Substitutions in a minibinder against a DUF1842 domain-containing protein

The target is a DUF1842 domain-containing protein from Citromicrobium.

Target sequence, possibly one domain of the protein: MAEVGYYIVDLEVAPEGGAMPGAPNLTLKLGVNATNGEVNGQVTLTQAVQGGEHEFPVSGSIHHTGFGEDSLLVSLTGYYAQSVPPPAIGTYLVPFSAALAVDKSWNGTGSYTFGHNRMSRCNVTSTGS

Starting binder sequence: SLSEEQQKKNEEMQKMMEELKKKMEEMFEEFEKLGPNASDDDFDKFVEELMEMMDEFMEAMLQ

Modelled complex:
Amino acid sequence: MAEVGYYIVDLEVAPEGGAMPGAPNLTLKLGVNATNGEVNGQVTLTQAVQGGEHEFPVSGSIHHTGFGEDSLLVSLTGYYAQSVPPPAIGTYLVPFSAALAVDKSWNGTGSYTFGHNRMSRCNVTSTGS
Amino acid sequence: SLSEEQQKKNEEMQKMMEELKKKMEEMFEEFEKLGPNASDDDFDKFVEELMEMMDEFMEAMLQ
């Protein structure tokens, strides 16, 4: 029987200095296995366009740097299905990745990419639990 | 329904995502060795290298 130090964090990842019109919004609900540093969770990614809302799983890990107060580095990867624009028919997978640098309260900075979109210099804030 | 061609592309992307995950973990582990001796410049360079590697993988997966 495995012992599990397990906790859940809810995060918002938003651009520094406020969102520009049409910028995507990212929230994360992550389950953290404190015993082995594994992370699994759900992403909610939204853009202000039709068909721009996606919910999908991610997985990754936590690494400790010992650097400053933002000593937790988190890597996340996942993907979501996207419908091709009409008149074409079909779906394809869009890759997603994120890297976060946060303190013990899960506040800090981060960057993420999805498809051809890159969101650098974001604030990461814990929004609950 | 997915075609066999699309399923193979999905499998290839999933394999590249696993490679990206391993590369990110390796980079974080290497940076972790610096630990308390890291400078702000060391961290900035690490982030730039990480973002460049992530971009390379994303571009390859989208080809």
């Amino acid at each position: 029987m495995a012992e599990v130090g397990y906790y859940i964090v809810d995060l918002e990842v938003a651009p520094e200095g406020g969102a520009m019109p049409g910028a995507p919004n990212l929230t994360l609900k992550l389950g953290v296995n404190a015993t082995n540093g594994e992370v699994n969770g759900q992403v909610t990614l939204t853009q202000a366009v039709q068909g721009g809302e996606h919910e999908f799983p991610v997985s990754g890990s936590i690494h400790h740097t010992g650097f400053g107060e933002d000593s937790l580095l988190v890597s996340l990867t996942g993907y979501y299905a996207q419908s091709v624009p009409p008149p074409a028919i079909g779906t394809y997978l869009v890759p997603f990745s994120a890297a976060l640098a946060v303190d013990k309260s899960w506040n800090g900075t981060g960057s993420y990419t999805f498809g051809h979109n890159r969101m650098s210099r974001c604030n990461v804030t814990s929004t609950g639990s | 329904s997915l075609s066999e061609e699309q399923q193979k592309k999905n499998e290839e992307m999933q394999k590249m995502m696993e490679e990206l995950k391993k590369k990110m973990e390796e980079m974080f582990e290497e940076f972790e060795k610096l630990g308390p001796n890291a400078s702000d410049d060391d961290f900035d360079k690490f982030v730039e290298e990480l973002m460049e590697m992530m971009d390379e993988f994303m571009e390859a997966m989208l080809q």

All structures and binding outcomes here are computed predictions, not measurements.

Is E32L with E52D harmful or helpful to the binder? Helpful, by prediction, so this variant becomes the baseline, the design that later substitutions build on. Binder position 32 moves from target H64 to T65 as it becomes nonpolar. D52 forms a salt bridge with target R118, where E52 had no stable partner. Either change could outweigh the packing lost at binder F31, F43 and F46.

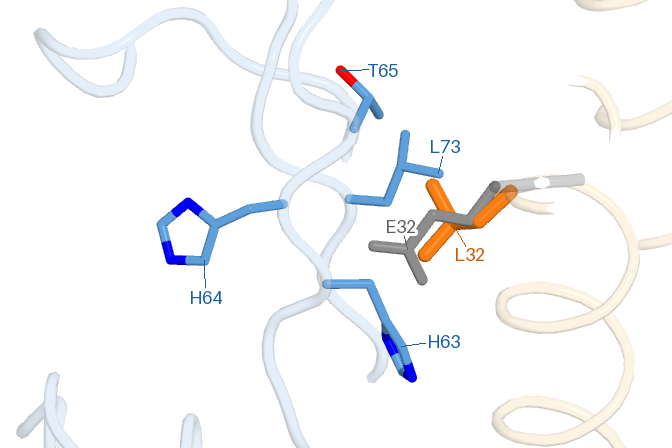
E32L, with the old side chain gray, the new one orange, and target H63, H64, T65 and L73 blue. These views use one predicted model apiece and draw its polar contacts as dashes; some don't hold up in repeat predictions, and the text doesn't count them.

Are F31M, L50V and M58W together predicted to strengthen or weaken binding? To weaken it greatly. In the baseline, binder F31 rests on target L73, L50 on target A99, and M58 on target P95, F96, S97 and T113. The variant cannot be placed reliably, so its contacts are unknown. Tryptophan may be too bulky, or valine too short.

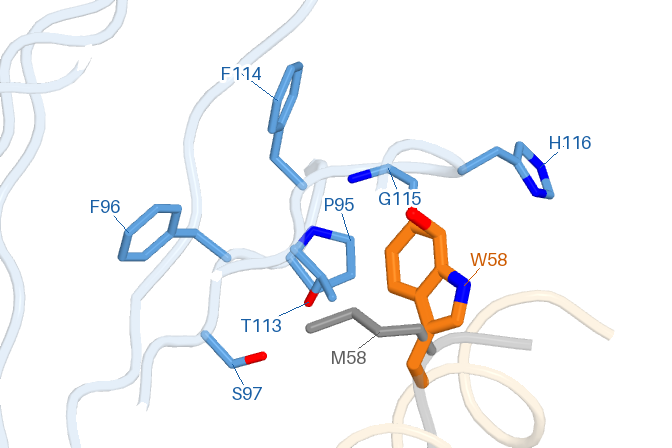
M58W beside target P95, F96, S97 and T113.

Is the M17L, E25D variant a stronger binder than the baseline? Yes, it is predicted to be stronger, and both substitutions are kept. Binder position 17 trades target T77, G78 and P95 for Y79. E25 only leaned on target H63, whereas D25 also hydrogen bonds to H63 and S75, and binder E29 gains a bond to H63. The shorter acid may suit this polar patch, though the leucine could contribute too.

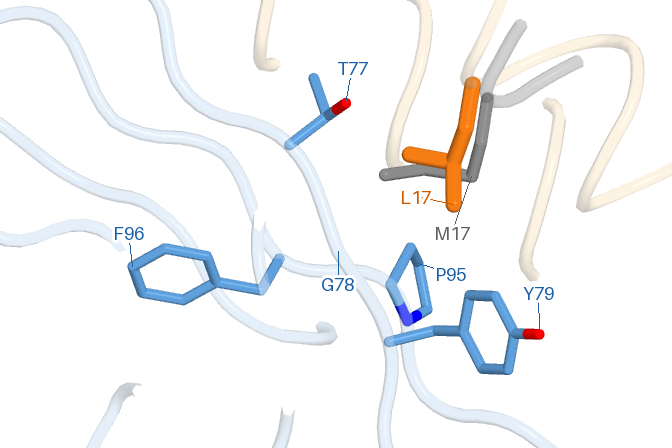
M17L near target T77, G78, Y79 and P95.

Where does the F28Y, D55E variant stand relative to the baseline? About level in predicted binding, and it is not adopted. Y28 keeps the ring's packing on target H63, L73, V74 and S75, loses A99, and hydrogen bonds to the V74 backbone. E55 retains the salt bridge to target R118. Both substitutions preserve the main chemistry, which may be why little changes.

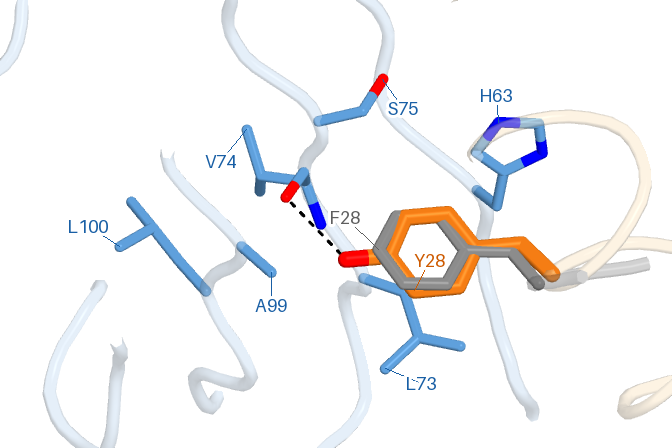
F28Y with target H63, L73, V74 and S75.

Will the target be bound less tightly after Q6D, L17P and E48D? Yes, far less tightly, the prediction says. Binder positions 6 and 48 had little contact to lose, but P17 gives up the leucine's hold on target Y79. The binder shifts, and its N10, M13 and Q14 lose contacts too. Proline lacks the backbone hydrogen that a helix needs, making it the likeliest cause.

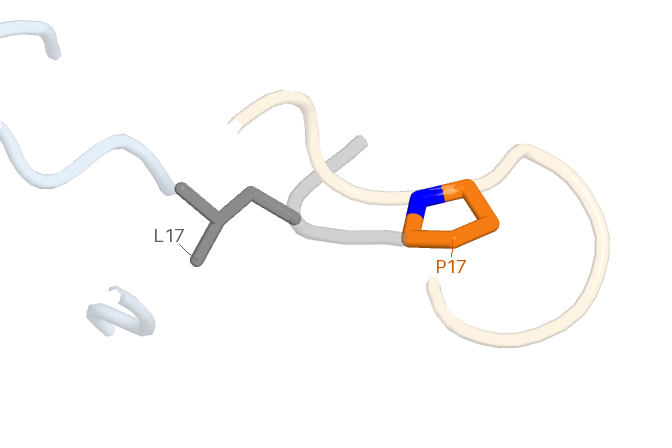
L17P, with the old binder laid onto the new pose and no target residue near enough to draw.

Is the combination of V47T, M61V and L62Q harmful or helpful? Very harmful, according to the prediction, which yields no dependable complex. In the baseline, binder M61 and L62 cover target P95, with L62 also reaching G115 and H116, while V47 only grazes target S111. Shortening one side chain and making its neighbour polar could loosen the end of the second helix.

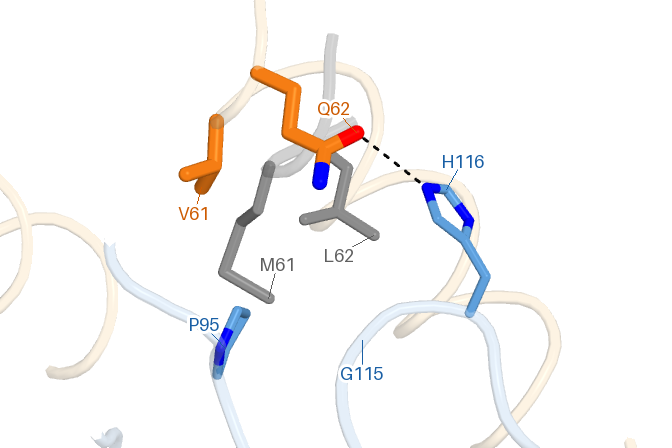
L62Q and M61V near target P95, G115 and H116.

Are M54D and L62F expected to strengthen or weaken binding? To weaken it sharply. D54 replaces packing on target S97 and A98 with hydrogen bonds to S97 and T113. F62 keeps the leucine's partners and adds target Y92, V94 and a backbone hydrogen bond with H116. However, binder Q14 loses its bond to target Y79, and binder D52 its salt bridge. Stripping water from a charge at 54 may cost more than the new bonds repay.

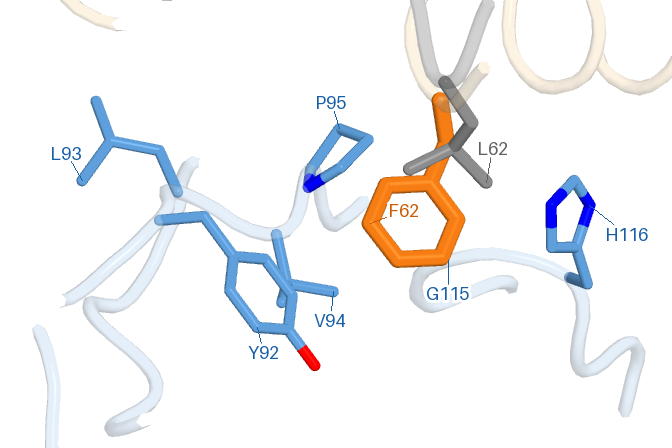
L62F among target Y92, V94, P95, G115 and H116.

Does the M54L, E59L variant bind more strongly than the baseline? No, it is modelled as much weaker. L54 merely brushes target S97, where methionine lay against both S97 and A98, and binder M24 loses target A99. Binder position 59 gives up only a faint touch on target H116. This suggests that being nonpolar is not enough at 54, and that methionine's reach matters.

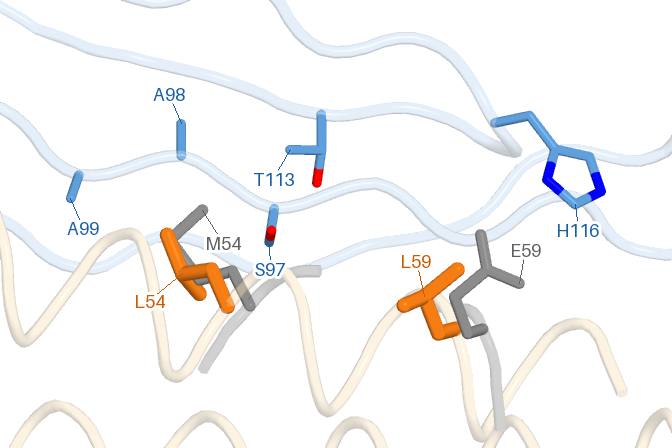
M54L and E59L with target S97, A98 and H116.

How does the L17I, F28H, D55Q variant compare with the baseline? It falls far behind in predicted binding, with no trustworthy placement. Three baseline contacts are at stake: binder L17 on target Y79, F28 on the patch around target L73, and D55 paired with target R118. Isoleucine favors helices less than leucine, histidine is more polar than phenylalanine, and glutamine cannot form a salt bridge. Any of these could matter.

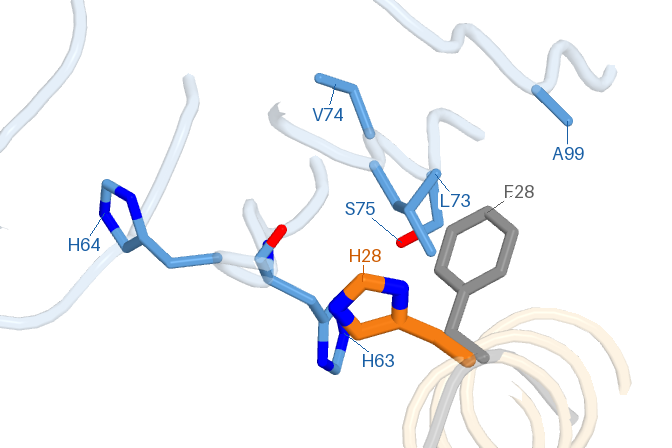
F28H, laid onto the earlier design's pose, near target H63, L73, V74 and S75.

Will L2M and M51D loosen the hold on the target? No, it is predicted to tighten, and both enter the baseline. Binder position 2 only skims the target either way. M51 lay against target S111 and R118, whereas D51 hydrogen bonds to S111. An acid plausibly suits this neighbourhood of a hydroxyl and a positive charge, although it is not tested alone.

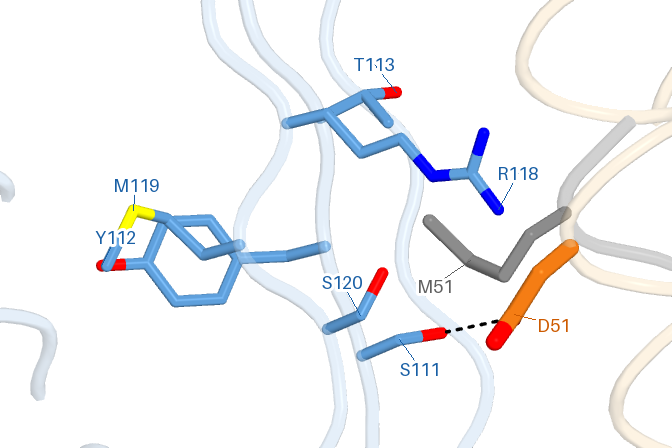
M51D beside target S111, R118 and S120.

Do D51L and L62S harm or help? They do considerable harm to computed binding. L51 exchanges the hydrogen bond to target S111 for packing on S111 and R118, much like the earlier methionine. S62 loses the leucine's cover of target P95 and G115 and scarcely reaches H116. The pair seems to put a greasy group on a polar site and a small polar group on a nonpolar one.

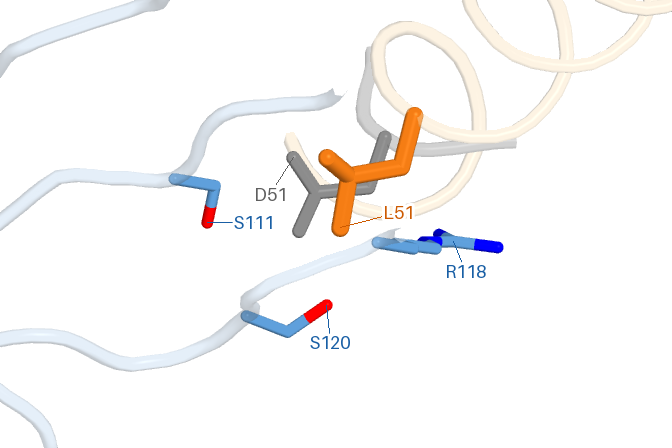
D51L facing target S111, R118 and S120.

Is the L17R, F28E, L62I variant predicted to strengthen or weaken binding? To weaken it severely. R17 hydrogen bonds to target S59 and T77 but leaves Y79 and P95. E28 bonds to target H63 and the H64 backbone but leaves L73, V74 and S75. I62 keeps the leucine's partners. The binder shifts, and the new polar bonds apparently fail to replace the lost hydrophobic packing.

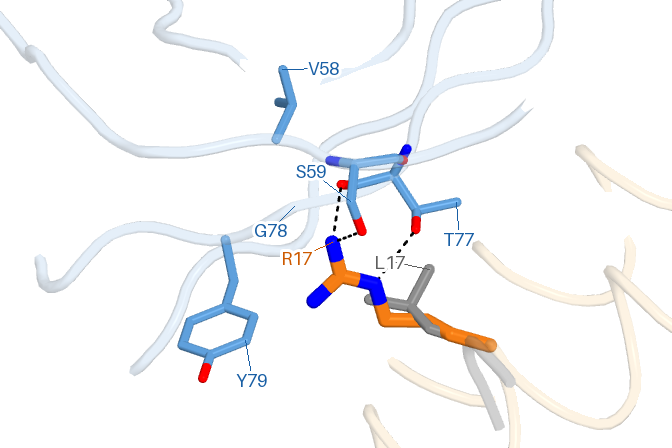
L17R, with the old binder laid onto the new pose, near target S59, T77 and Y79.

Do Q6H, N10Y and F28Y make a stronger binder than the baseline? No, a weaker one is predicted. H6 loses the glutamine's contact with target Y92. Y10 swaps a hydrogen bond to the target's L93 backbone for one to Y79, on which binder Q14 no longer packs. Y28 again bonds to the target's V74 backbone. Since F28Y appeared earlier in a level variant, suspicion falls more on the other two.

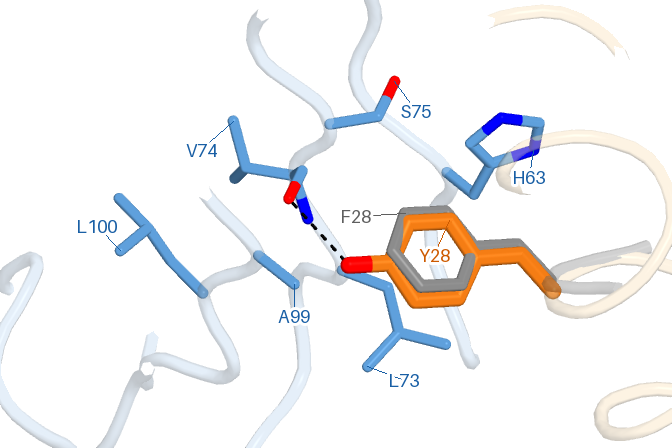
F28Y against target H63, L73, V74 and S75.

Where do N10D, L17I and E29A leave the design relative to the baseline? Far behind in modelled binding, and without a credible bound arrangement. In the baseline, binder N10 bonds to the target's L93 backbone, L17 sits on target T77, Y79 and P95, and E29 bonds to target H63. Both variants containing L17I fare this way, hinting at a poor fit for isoleucine, but neither isolates it.

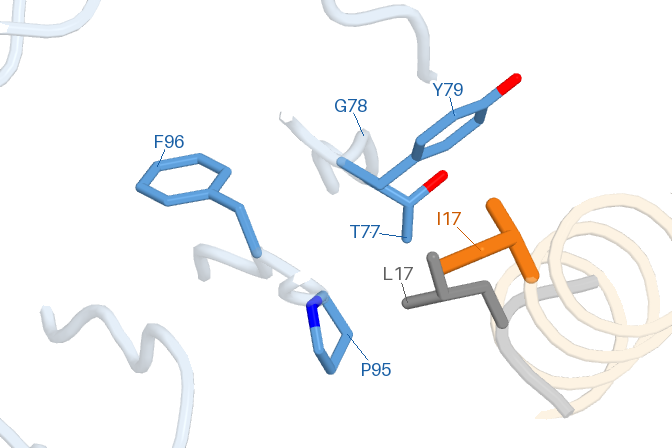
L17I beside target T77, Y79 and P95.

Will the target be held less tightly after M13V, K21Q and F28I? No, more tightly by prediction, and all three are carried forward. K21 contacted target G60 and S61, whereas Q21 packs against and hydrogen bonds to target S75 and T77, including the T77 backbone. Its amide can both donate and accept bonds, which suits these hydroxyls. V13 and I28 touch less of the target than their predecessors, but binder L20 and F31 gain packing on target T77 and L73, respectively.

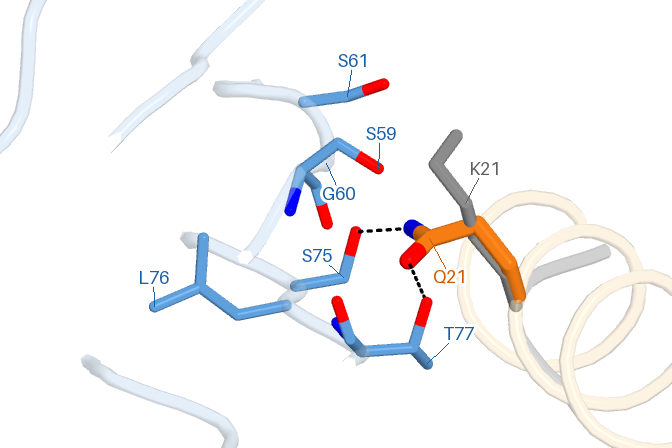
K21Q among target G60, S61, S75 and T77.

Is E29R with M58F harmful or helpful? Neither, apparently: predicted binding is about the same, and the baseline stays. R29 loses the glutamate's hydrogen bond to target H63, while F58 keeps the methionine's partners and adds target F114. Target R118 gains a salt bridge from binder D51 and loses that from D52. Gains and losses may cancel.

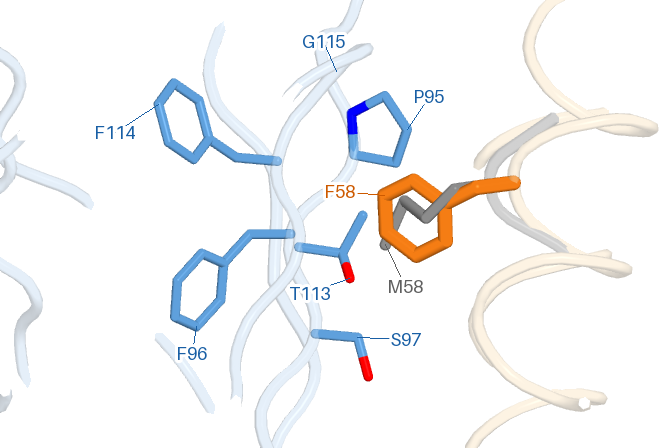
M58F with target P95, F96, S97, T113 and F114.

Should Q14K, G35N and D44E be expected to strengthen or weaken binding? They are predicted to strengthen it, and they join the baseline. K14 still lies on target Y79 and L93 but lacks the glutamine's hydrogen bond, and N35 loses a marginal touch on target F67. The longer E44 reaches target T109, where D44 had no regular partner, and binder L32 adds target H63 and L73. These modest changes do not clearly explain the gain.

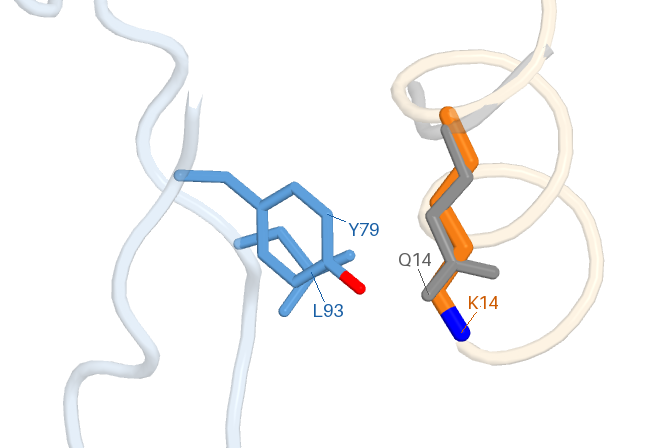
Q14K beside target Y79 and L93.

Is the S1Y, E29W, L62Y variant a stronger binder than the baseline? No, it is computed to be much weaker. Binder position 1 remains marginal, W29 touches target H63 without the glutamate's hydrogen bond, and Y62 keeps the leucine's partners. The contacts explain little, since the level E29R variant lost the same bond. The bulky rings may simply fit poorly.

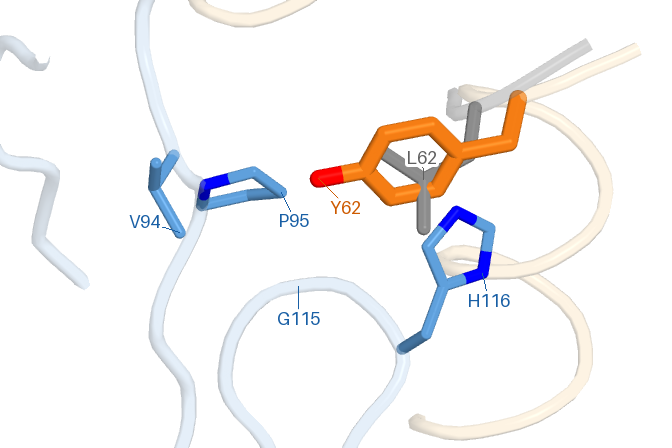
L62Y near target V94, P95, G115 and H116.

The best design overall is the baseline completed by Q14K, G35N and D44E, which also carries L2M, M13V, M17L, K21Q, E25D, F28I, E32L, M51D and E52D. It is predicted to bind far better than the start, with a confidently modelled interface.

Final binder sequence: SMSEEQQKKNEEVKKMLEELQKKMDEMIEEFLKLNPNASDDDFEKFVEELDDMMDEFMEAMLQ

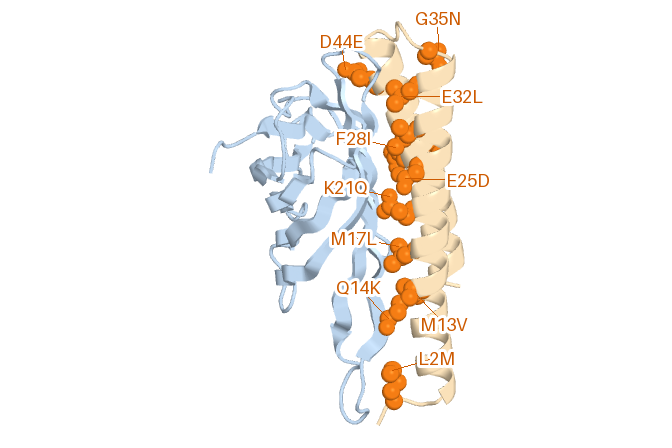
The whole final complex, with the target pale blue, the binder pale orange, and side chains that differ from the start as orange spheres.

The predictions favor two helices that lay nonpolar side chains across the target's strands. On the first, binder L17 covers target T77, Y79 and P95, while binder I28, F31 and L32 gather around target L73. Position 28 also seems to accept phenylalanine or tyrosine. On the second, binder M54 lies along target S97 to A99, and binder M58, M61 and L62 surround target P95, with phenylalanine apparently tolerated at 58.

Polar side chains are favored where the target offers matching partners: asparagine at binder position 10 for the target's L93 backbone, glutamine at 21 for target S75 and T77, aspartate at 25 for target H63 and S75, and acids at 51, 52 and 55 around target R118.

The predictions disfavor proline, isoleucine or arginine at binder position 17, histidine or glutamate at 28, tryptophan at 58, and every tested replacement of M54 or L62. Because substitutions always come in groups, these preferences are inferences. Together they suggest adding hydrogen bonds at the polar sites while preserving the hydrophobic packing at 17, 28, 54 and 62.